Biochemist: How does a small protein grip a site where oily side chains lie among charged ones? It has to cover the former without burying the latter unpartnered.

Structural biologist: That is the problem posed by the glycerol uptake operon antiterminator regulatory protein from Jeotgalibacillus. All structures and outcomes here are computed, and none is measured.

Biochemist: The target sequence is MELEDQKILPAVHSMKDFDKMLKHSYEYGVFLDMHVGMIKSVFDYARSKDKKMFLHMDLIQGLSNDEYAAEYVCQSIKPYGIISTRRNVIKRARELNIKAIQRTFVIDSSAYRRSVEQIRQSDPDFIELLPGVVPKMITRMKEETGKQIIAGGLIDRPEEVEEALNAGASAITTSSKKLWEHFGK

The starting binder, with 69 residues, is NEEELKEILKKLLGKLEKFYEKFKKEFTEKQKRLYEKLKDFAKSNGKKTFNYEDLSDEEKDFFQIILDW

This is the structural model for those sequences.
């Protein structure tokens, strides 16, 4: 996967923000905060701009966060990939040959253990690790799971992006337009 | 480790306070409870635990909205 060619994976909350993403050379991004009625037109538009977009499944208004929603999205919308905290959504996307990012929150050592157990069961293509401001946790998760890590959450400054990358993250998710511009091509 | 956790909690608390100040009048009752739970966790300096998987679906969504904001 060519995600490693991008330091930033833009997290896009609106079509206005997607147009801002288009001002840079980012090939991959994430759509968030969608409602069920707009998803198809949003992805058709993104494809017309040659963008490989992930859909964040957990926050779609009007669509349940389950494996049936994953099946609908994977078969009818055909995104480049999906992101979810839900193990069964990740498994279903994998079964349908859609790229899957397992989002996980690792705030303490107990959360870390549970995340590793979930990842072994869901077998995602990537792990999105939140918060993204603990380099040692990025390194540890990568080593223990053998998965590529995308770091996200609470990252505000370019130095924090570089720290996460140096710790072994393949990319950083952020909605920060300043970070999109700083690392943009 | 304890110092890294304190830094995470400091960043989280700052974001929670900014989010609360901007959106407090729009909170549902479940969102108010989650906000208070997260605030207490962030102020605990590691003396409390937080388990995302124990949250209700509405609380999980709200937590993700805050972190993505």
């Amino acid at each position: 996967m060519e995600l490693e060619d991008q330091k930033i994976l833009p997290a896009v909350h609106s079509m206005k923000d997607f147009d801002k993403m288009l001002k840079h050379s980012y090939e991959y991004g994430v759509f968030l905060d969608m409602h069920v009625g707009m998803i198809k037109s949003v992805f058709d538009y993104a494809r017309s701009k040659d963008k490989k977009m992930f859909l964040h499944m957990d926050l779609i208004q009007g669509l349940s966060n389950d494996e049936y929603a994953a099946e609908y999205v994977c078969q009818s919308i055909k995104p480049y990939g999906i992101i979810s905290t839900r193990r069964n959504v990740i498994k279903r996307a994998r079964e349908l040959n859609i790229k899957a990012i397992q989002r996980t929150f690792v705030i303490d050592s107990s959360a870390y253990r549970r995340s590793v157990e979930q990842i072994r069961q869901s077998d995602p293509d990537f792990i999105e690790l939140l918060p993204g401001v603990v380099p040692k946790m990025i390194t540890r998760m990568k080593e223990e799971t053998g998965k590529q890590i995308i770091a996200g959450g609470l990252i505000d400054r370019p130095e924090e992006v570089e720290e996460a990358l140096n710790a072994g993250a393949s990319a950083i998710t952020t909605s920060s337009k300043k970070l999109w511009e700083h690392f943009g091509k | 480790n304890e110092e890294e956790l304190k830094e995470i909690l400091k960043k989280l608390l700052g974001k929670l306070e900014k989010f609360y100040e901007k959106f407090k009048k729009e909170f549902t009752e479940k969102q108010k409870r989650l906000y208070e739970k997260l605030k207490d966790f962030a102020k605990s300096n590691g003396k409390k635990t937080f388990n995302y998987e124990d949250l209700s679906d509405e609380e999980k969504d709200f937590f993700q909205i805050i972190l993505d904001w």

Each variant alters the parent sequence, the best binder so far. Take Lys11 to Arg, Leu12 to Ile, Lys15 to Asn and Phe41 to Gly. Lys11 pairs with target Asp156 and Glu160, Leu12 and Lys15 graze target Leu154, and Phe41 rests on target Ile107. Which way does binding move?

Structural biologist: Predicted binding deteriorates sharply. No reliable complex emerges, and the blame cannot be assigned to one substitution.

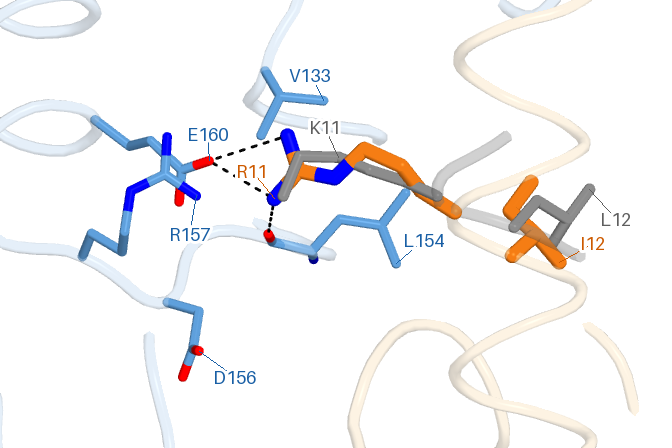
Lys11 to Arg and Leu12 to Ile near Leu154, Asp156 and Glu160, with old side chains gray, new ones orange and target residues blue. The close-ups each come from a single predicted structure, whose polar contacts are dashed; the text follows the consensus of the predictions, so the two can differ.

Biochemist: Does Lys11 to Trp with Leu12 to Met bind more tightly? Besides its salt bridges, Lys11 hydrogen-bonds to the target's Leu154 backbone.

Structural biologist: No, less tightly in the prediction. Trp11 lies against target Pro131 and Val133, and Met12 reaches Ile107, but this packing probably cannot repay the lysine's lost polar bonds.

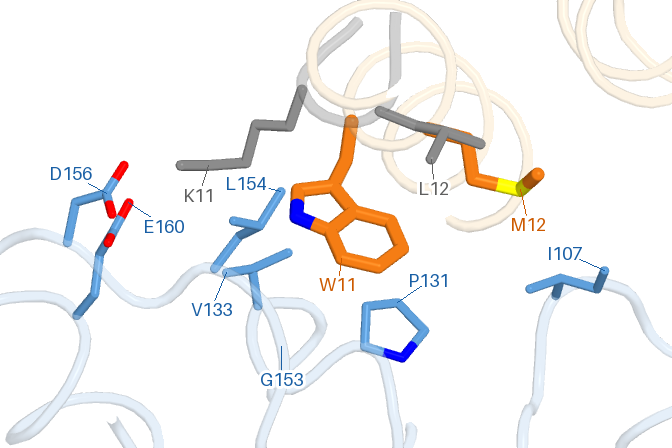
Lys11 to Trp and Leu12 to Met among Ile107, Pro131, Val133 and Asp156.

Biochemist: How would you classify Phe41 to His with Asp68 to Leu? Phe41 covers target Ile107, and Asp68 pairs with target Arg103.

Structural biologist: Affinity-reducing, as modelled, with no dependable pose. Leucine cannot balance the arginine's charge and histidine is more polar than phenylalanine, so either may be responsible.

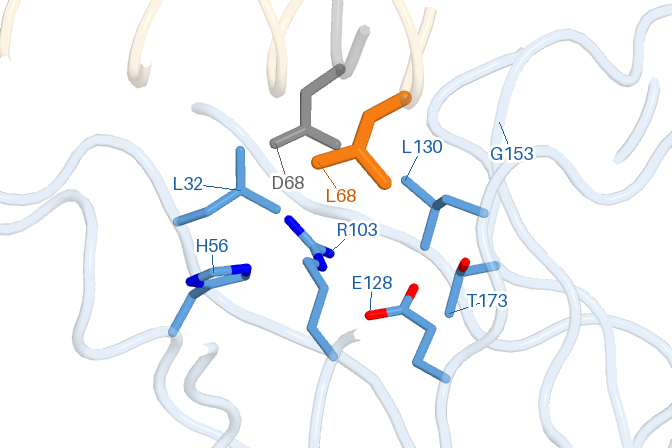
Asp68 to Leu near His56 and Arg103.

Biochemist: Which direction for Leu67 to Thr with Asp68 to Trp, removing that same salt bridge? Leu67 touches target Phe105, Leu130 and Leu154.

Structural biologist: Downward in predicted binding, again without a credible pose. Threonine may underfill the hydrophobic patch, and tryptophan offers Arg103 no countercharge.

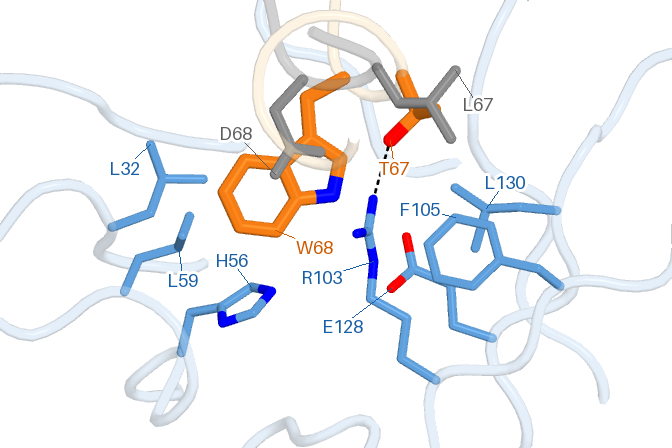
Leu67 to Thr and Asp68 to Trp near Arg103, Phe105 and Leu130.

Biochemist: Leu9, in the binder's first helix, has no steady target contact. Does Leu9 to Tyr bind more tightly?

Structural biologist: Yes, it is predicted to, and it becomes the parent sequence. Tyr9 only brushes target Ile107 and Asp108, but the binder's Phe50 gains a backbone hydrogen bond to Asp108, so the benefit may be indirect.

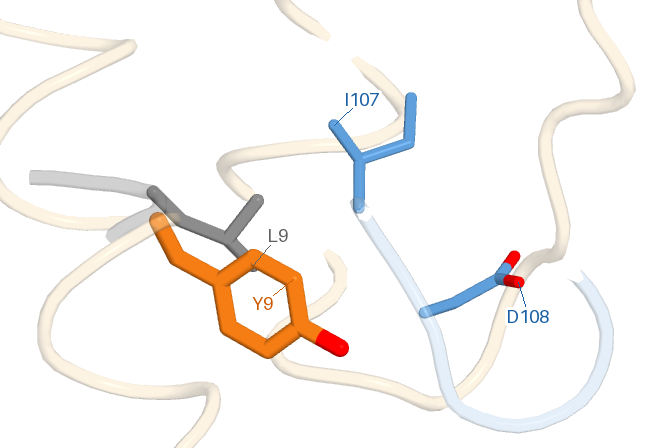
Leu9 to Tyr beside Ile107 and Asp108.

Biochemist: What class is Asn51 to Gln? This loop asparagine hydrogen-bonds to target Arg114.

Structural biologist: Affinity-reducing, by prediction. Gln51 hardly reaches the arginine, and the binder's Phe50 loses its bond to target Asp108. The extra methylene probably misplaces the amide.

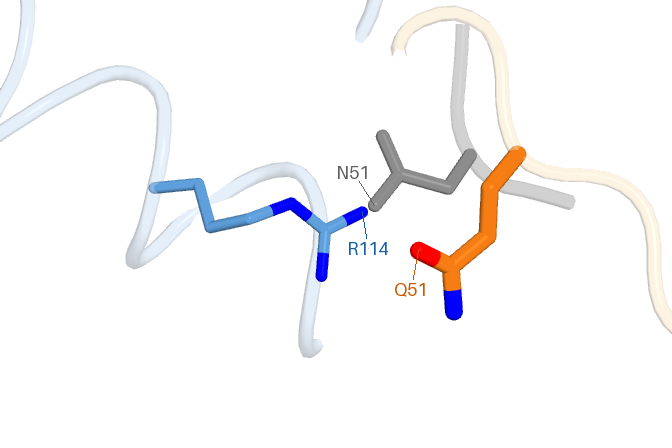
Asn51 to Gln beside Arg114.

Biochemist: Gln64, in the third helix, hydrogen-bonds to target His56, Asp58 and Arg103. Where does Gln64 to Arg take binding?

Structural biologist: Steeply down in the model, with no trustworthy pose. An amide both donates and accepts hydrogen bonds, whereas arginine's side chain only donates and would likely bring positive charge near Arg103.

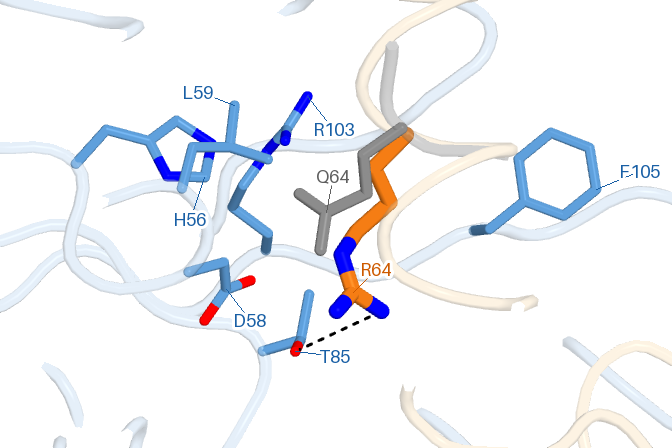
Gln64 to Arg among His56, Asp58 and Arg103.

Biochemist: Is Gln64 to Gly with Phe50 to Trp tighter? Phe50 rests on target Ile107 and bonds to Asp108.

Structural biologist: No, the computed binding is much weaker. The binder shifts, Trp50 has no steady contact, and Gly64 offers just a backbone bond to target Arg103. Losing the amide plausibly contributes.

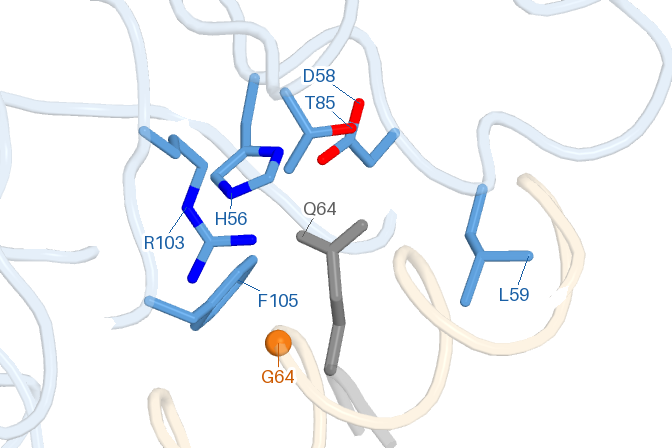
Gln64 to Gly near His56, Asp58 and Arg103.

Biochemist: Classify Phe41 to Trp. This second-helix ring now touches target Ile107 and Asp108.

Structural biologist: Strongly affinity-reducing in the prediction. Trp41 keeps Ile107 but not Asp108, and the binder's Glu4 leaves target Val134 and Lys136. The larger ring may disturb how the helices sit.

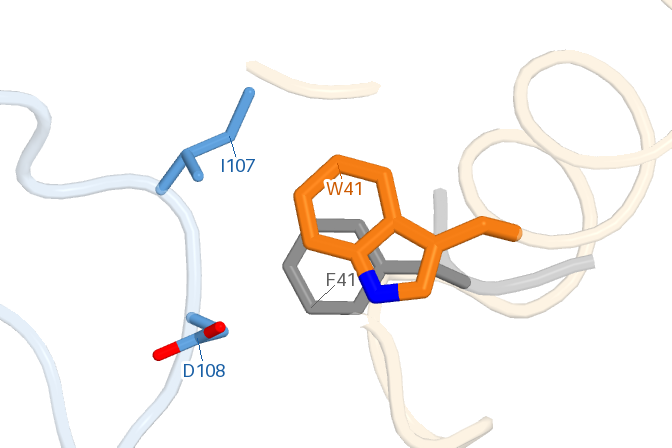
Phe41 to Trp beside Ile107 and Asp108.

Biochemist: Which way for Glu2 to Asp with Leu67 to Phe? Glu2 has no steady contact, while Leu67 meets target Phe105, Leu130 and Leu154.

Structural biologist: Predicted binding improves, and both substitutions are kept. Phe67 holds those contacts and adds target Ile107, Pro131 and Gly153. Asp2 stays uninvolved, so fuller hydrophobic packing is the likelier cause, though it is not isolated.

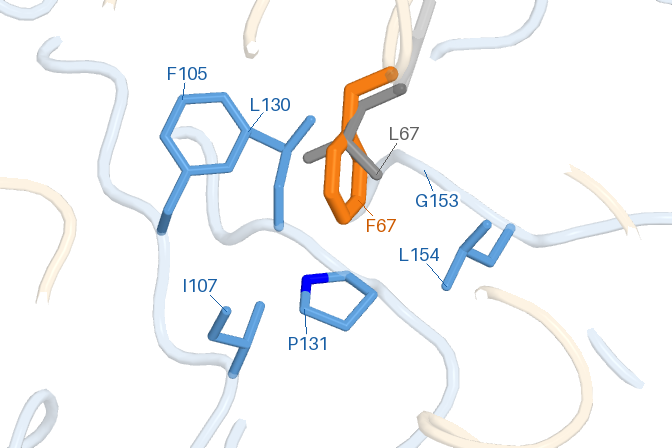
Leu67 to Phe among Phe105, Leu130, Pro131 and Leu154.

Biochemist: Do Tyr52 to Met, Phe63 to His, Gln64 to Met and Phe67 to Tyr tighten binding? All the original residues touch target Phe105.

Structural biologist: No, it is expected to be far looser, and no convincing complex forms. Plausibly, polar groups intrude on hydrophobic surface while methionine strands Gln64's hydrogen-bond partners.

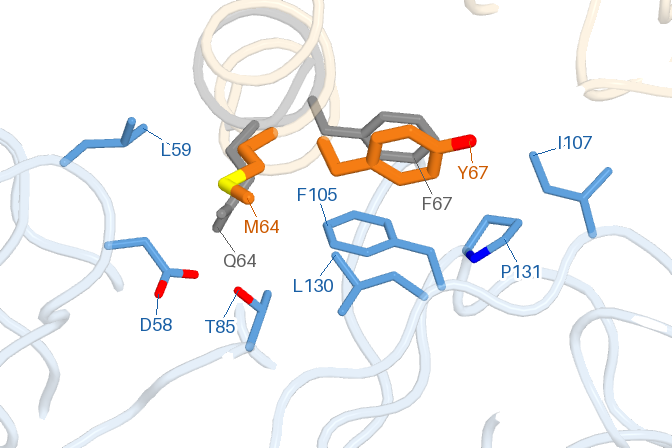
Phe67 to Tyr and Gln64 to Met near Asp58, Phe105 and Leu130.

Biochemist: Leu5 just grazes target Ser109. How does Leu5 to Phe classify?

Structural biologist: Affinity-enhancing in the model, and it joins the parent sequence. The ring spreads over target Val106, Ile107, Asp108, Ser109 and Met137, apparently covering surface that leucine leaves open.

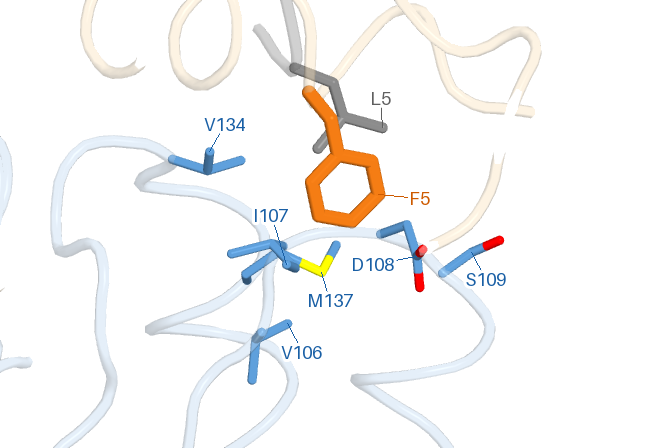
Leu5 to Phe against Val106, Ile107, Ser109 and Met137.

Biochemist: And the direction for Leu12 to Pro, where leucine lightly touches target Leu154?

Structural biologist: Predicted binding falls heavily. Pro12 meets target Val133 and Val134, but the binder's Ile8 loses Pro131 and Lys11 loses Val133. Proline lacks a backbone NH and probably distorts the first helix.

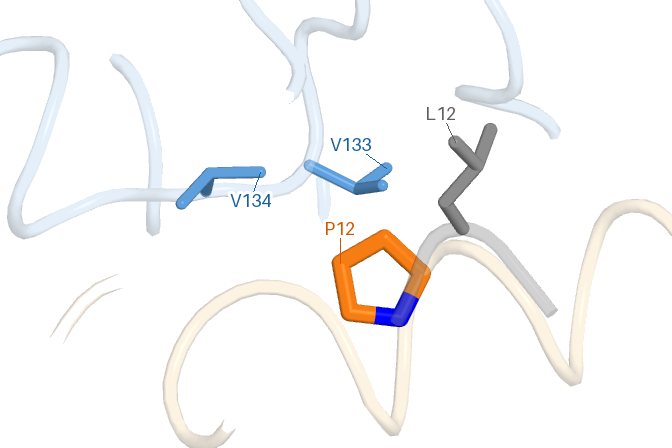
Leu12 to Pro near Val133 and Val134, with the old binder laid onto the new pose.

Biochemist: Consider Glu4 to Gln, Lys15 to Arg, Tyr52 to Phe and Asp61 to Val. On the target, Glu4 skims Val134 and Met137, Lys15 touches Leu154, Tyr52 meets Thr85 and Phe105, and Asp61 lies on Leu59. Is binding tighter?

Structural biologist: Yes, in the prediction, and all four carry forward. Each keeps the same partners, so contacts do not explain the gain. Shedding a hydroxyl and a charge beside hydrophobic residues may help.

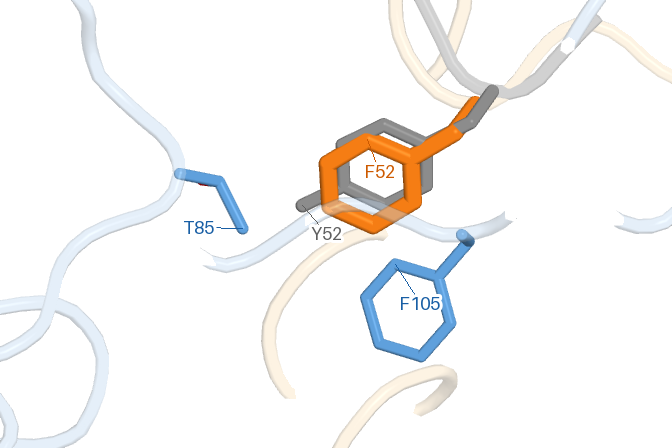
Tyr52 to Phe beside Thr85 and Phe105.

Biochemist: Classify Ile8 to Leu, Tyr9 to Leu, Glu53 to Tyr and Phe67 to Trp. On the target, Ile8 covers Ile107, Pro131 and Val134, Tyr9 now bonds to Ile107's backbone, Glu53 grazes Gln118, and Phe67 meets Phe105, Pro131 and Leu154.

Structural biologist: Affinity-reducing, as computed. Leu8 and Trp67 touch more, and Tyr53 hydrogen-bonds to target Thr104 and Ser115. However, Leu9 makes no steady contact and the binder's Phe5 loses target Ile107 and Ser109, which may outweigh those additions.

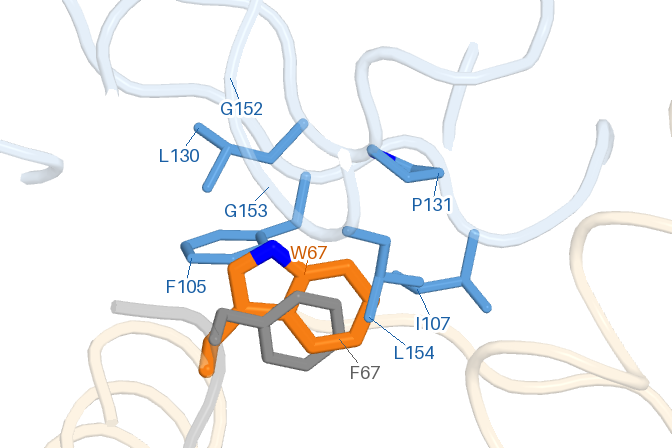
Phe67 to Trp among Phe105, Ile107, Leu130 and Leu154.

Biochemist: Where does Leu12 to Trp with Arg15 to Ala lead? Leu12 brushes target Leu154, and Arg15 lies against it.

Structural biologist: Modelled binding deteriorates. Trp12 reaches target Ile107 and Leu154, while Ala15 nearly loses touch. The cost could be crowding at 12 or lost coverage at 15.

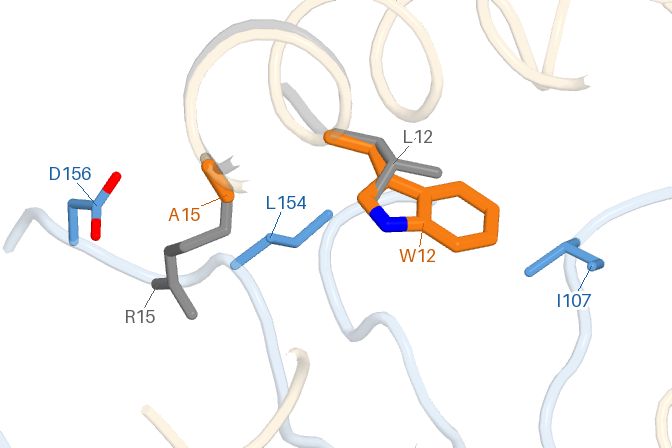
Leu12 to Trp and Arg15 to Ala near Ile107 and Leu154.

Biochemist: Does Asp57 to Glu bind more tightly? Asp57 has no steady target partner.

Structural biologist: No, about as tightly by prediction, so the parent sequence stays. Glu57 forms a salt bridge with target Arg86, perhaps worth little because water competes for both charges.

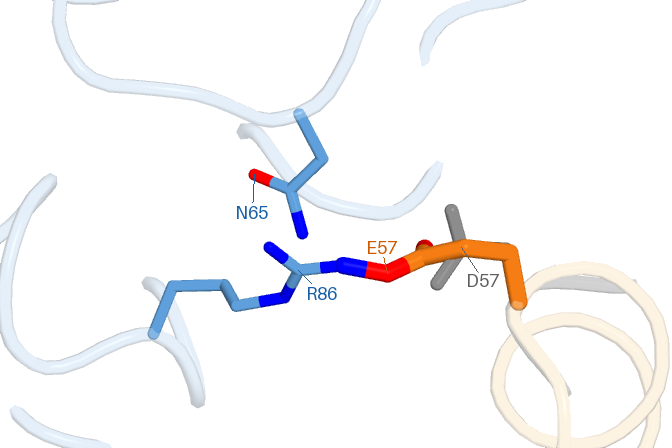
Asp57 to Glu near Asn65 and Arg86.

Biochemist: Classify Arg15 to Thr, Lys24 to Gly, Phe50 to Leu and Glu53 to Asp. On the target, Arg15 touches Leu154, Lys24 nothing steadily, Phe50 Ile107 and Asp108, and Glu53 barely Gln118.

Structural biologist: Neutral in the prediction, and not adopted. Thr15 and Leu50 still cover target Leu154 and Ile107, which may suffice, although the bond to Asp108 goes. Gly24 and Asp53 have no steady partners.

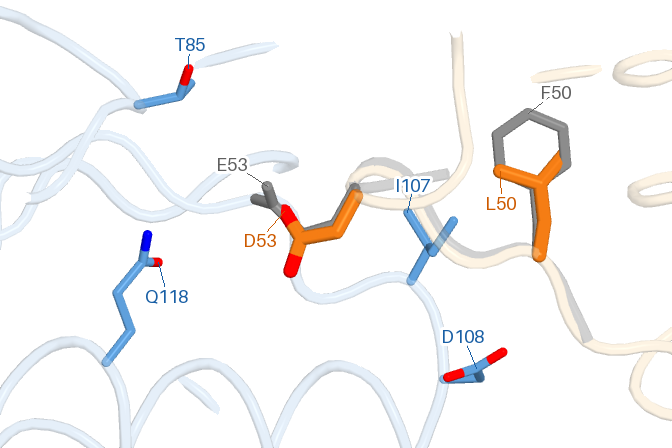
Phe50 to Leu and Glu53 to Asp near Ile107, Asp108 and Gln118.

Biochemist: Which design comes out best overall?

Structural biologist: The one carrying Asp2, Gln4, Phe5, Tyr9, Arg15, Phe52, Val61 and Phe67. It has a confidently modelled interface and is predicted to bind far better than the start. Its sequence is NDEQFKEIYKKLLGRLEKFYEKFKKEFTEKQKRLYEKLKDFAKSNGKKTFNFEDLSDEEKVFFQIIFDW

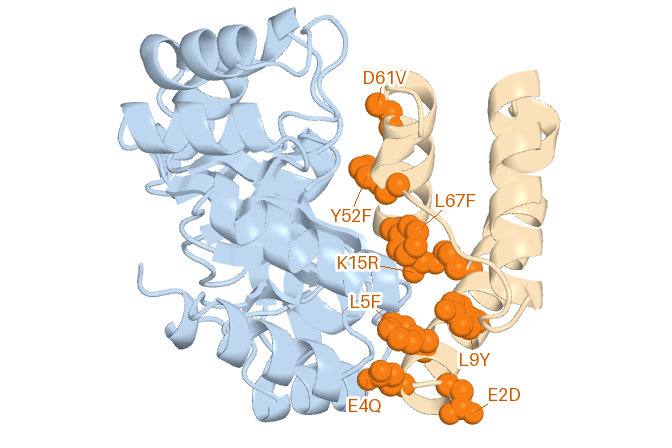
The final complex, with the target pale blue, the binder pale orange and side chains that differ from the start as orange spheres.

Biochemist: What does this target want from a binder?

Structural biologist: The predictions favor hydrophobic cover over target Phe105, Ile107, Pro131 and Leu154, supplied by the binder's Phe5, Ile8, Phe41, Phe52, Phe63 and Phe67. They also favor Tyr9 beside the target's Ile107 backbone and the short Asn51 beside its Arg114.

Polar groups need matching partners: the binder's Gln64 for target His56, Asp58 and Arg103, its Lys11 for Asp156 and Glu160, and its Asp68 for Arg103. The evidence is firmest for Gln64, since the other two change only alongside further substitutions. Binder positions 15, 50 and 57 show some tolerance.

The models argue against proline at 12, tryptophan at 41, and giving up matched polar bonds for bulk. Extra contacts alone do not ensure better predicted binding.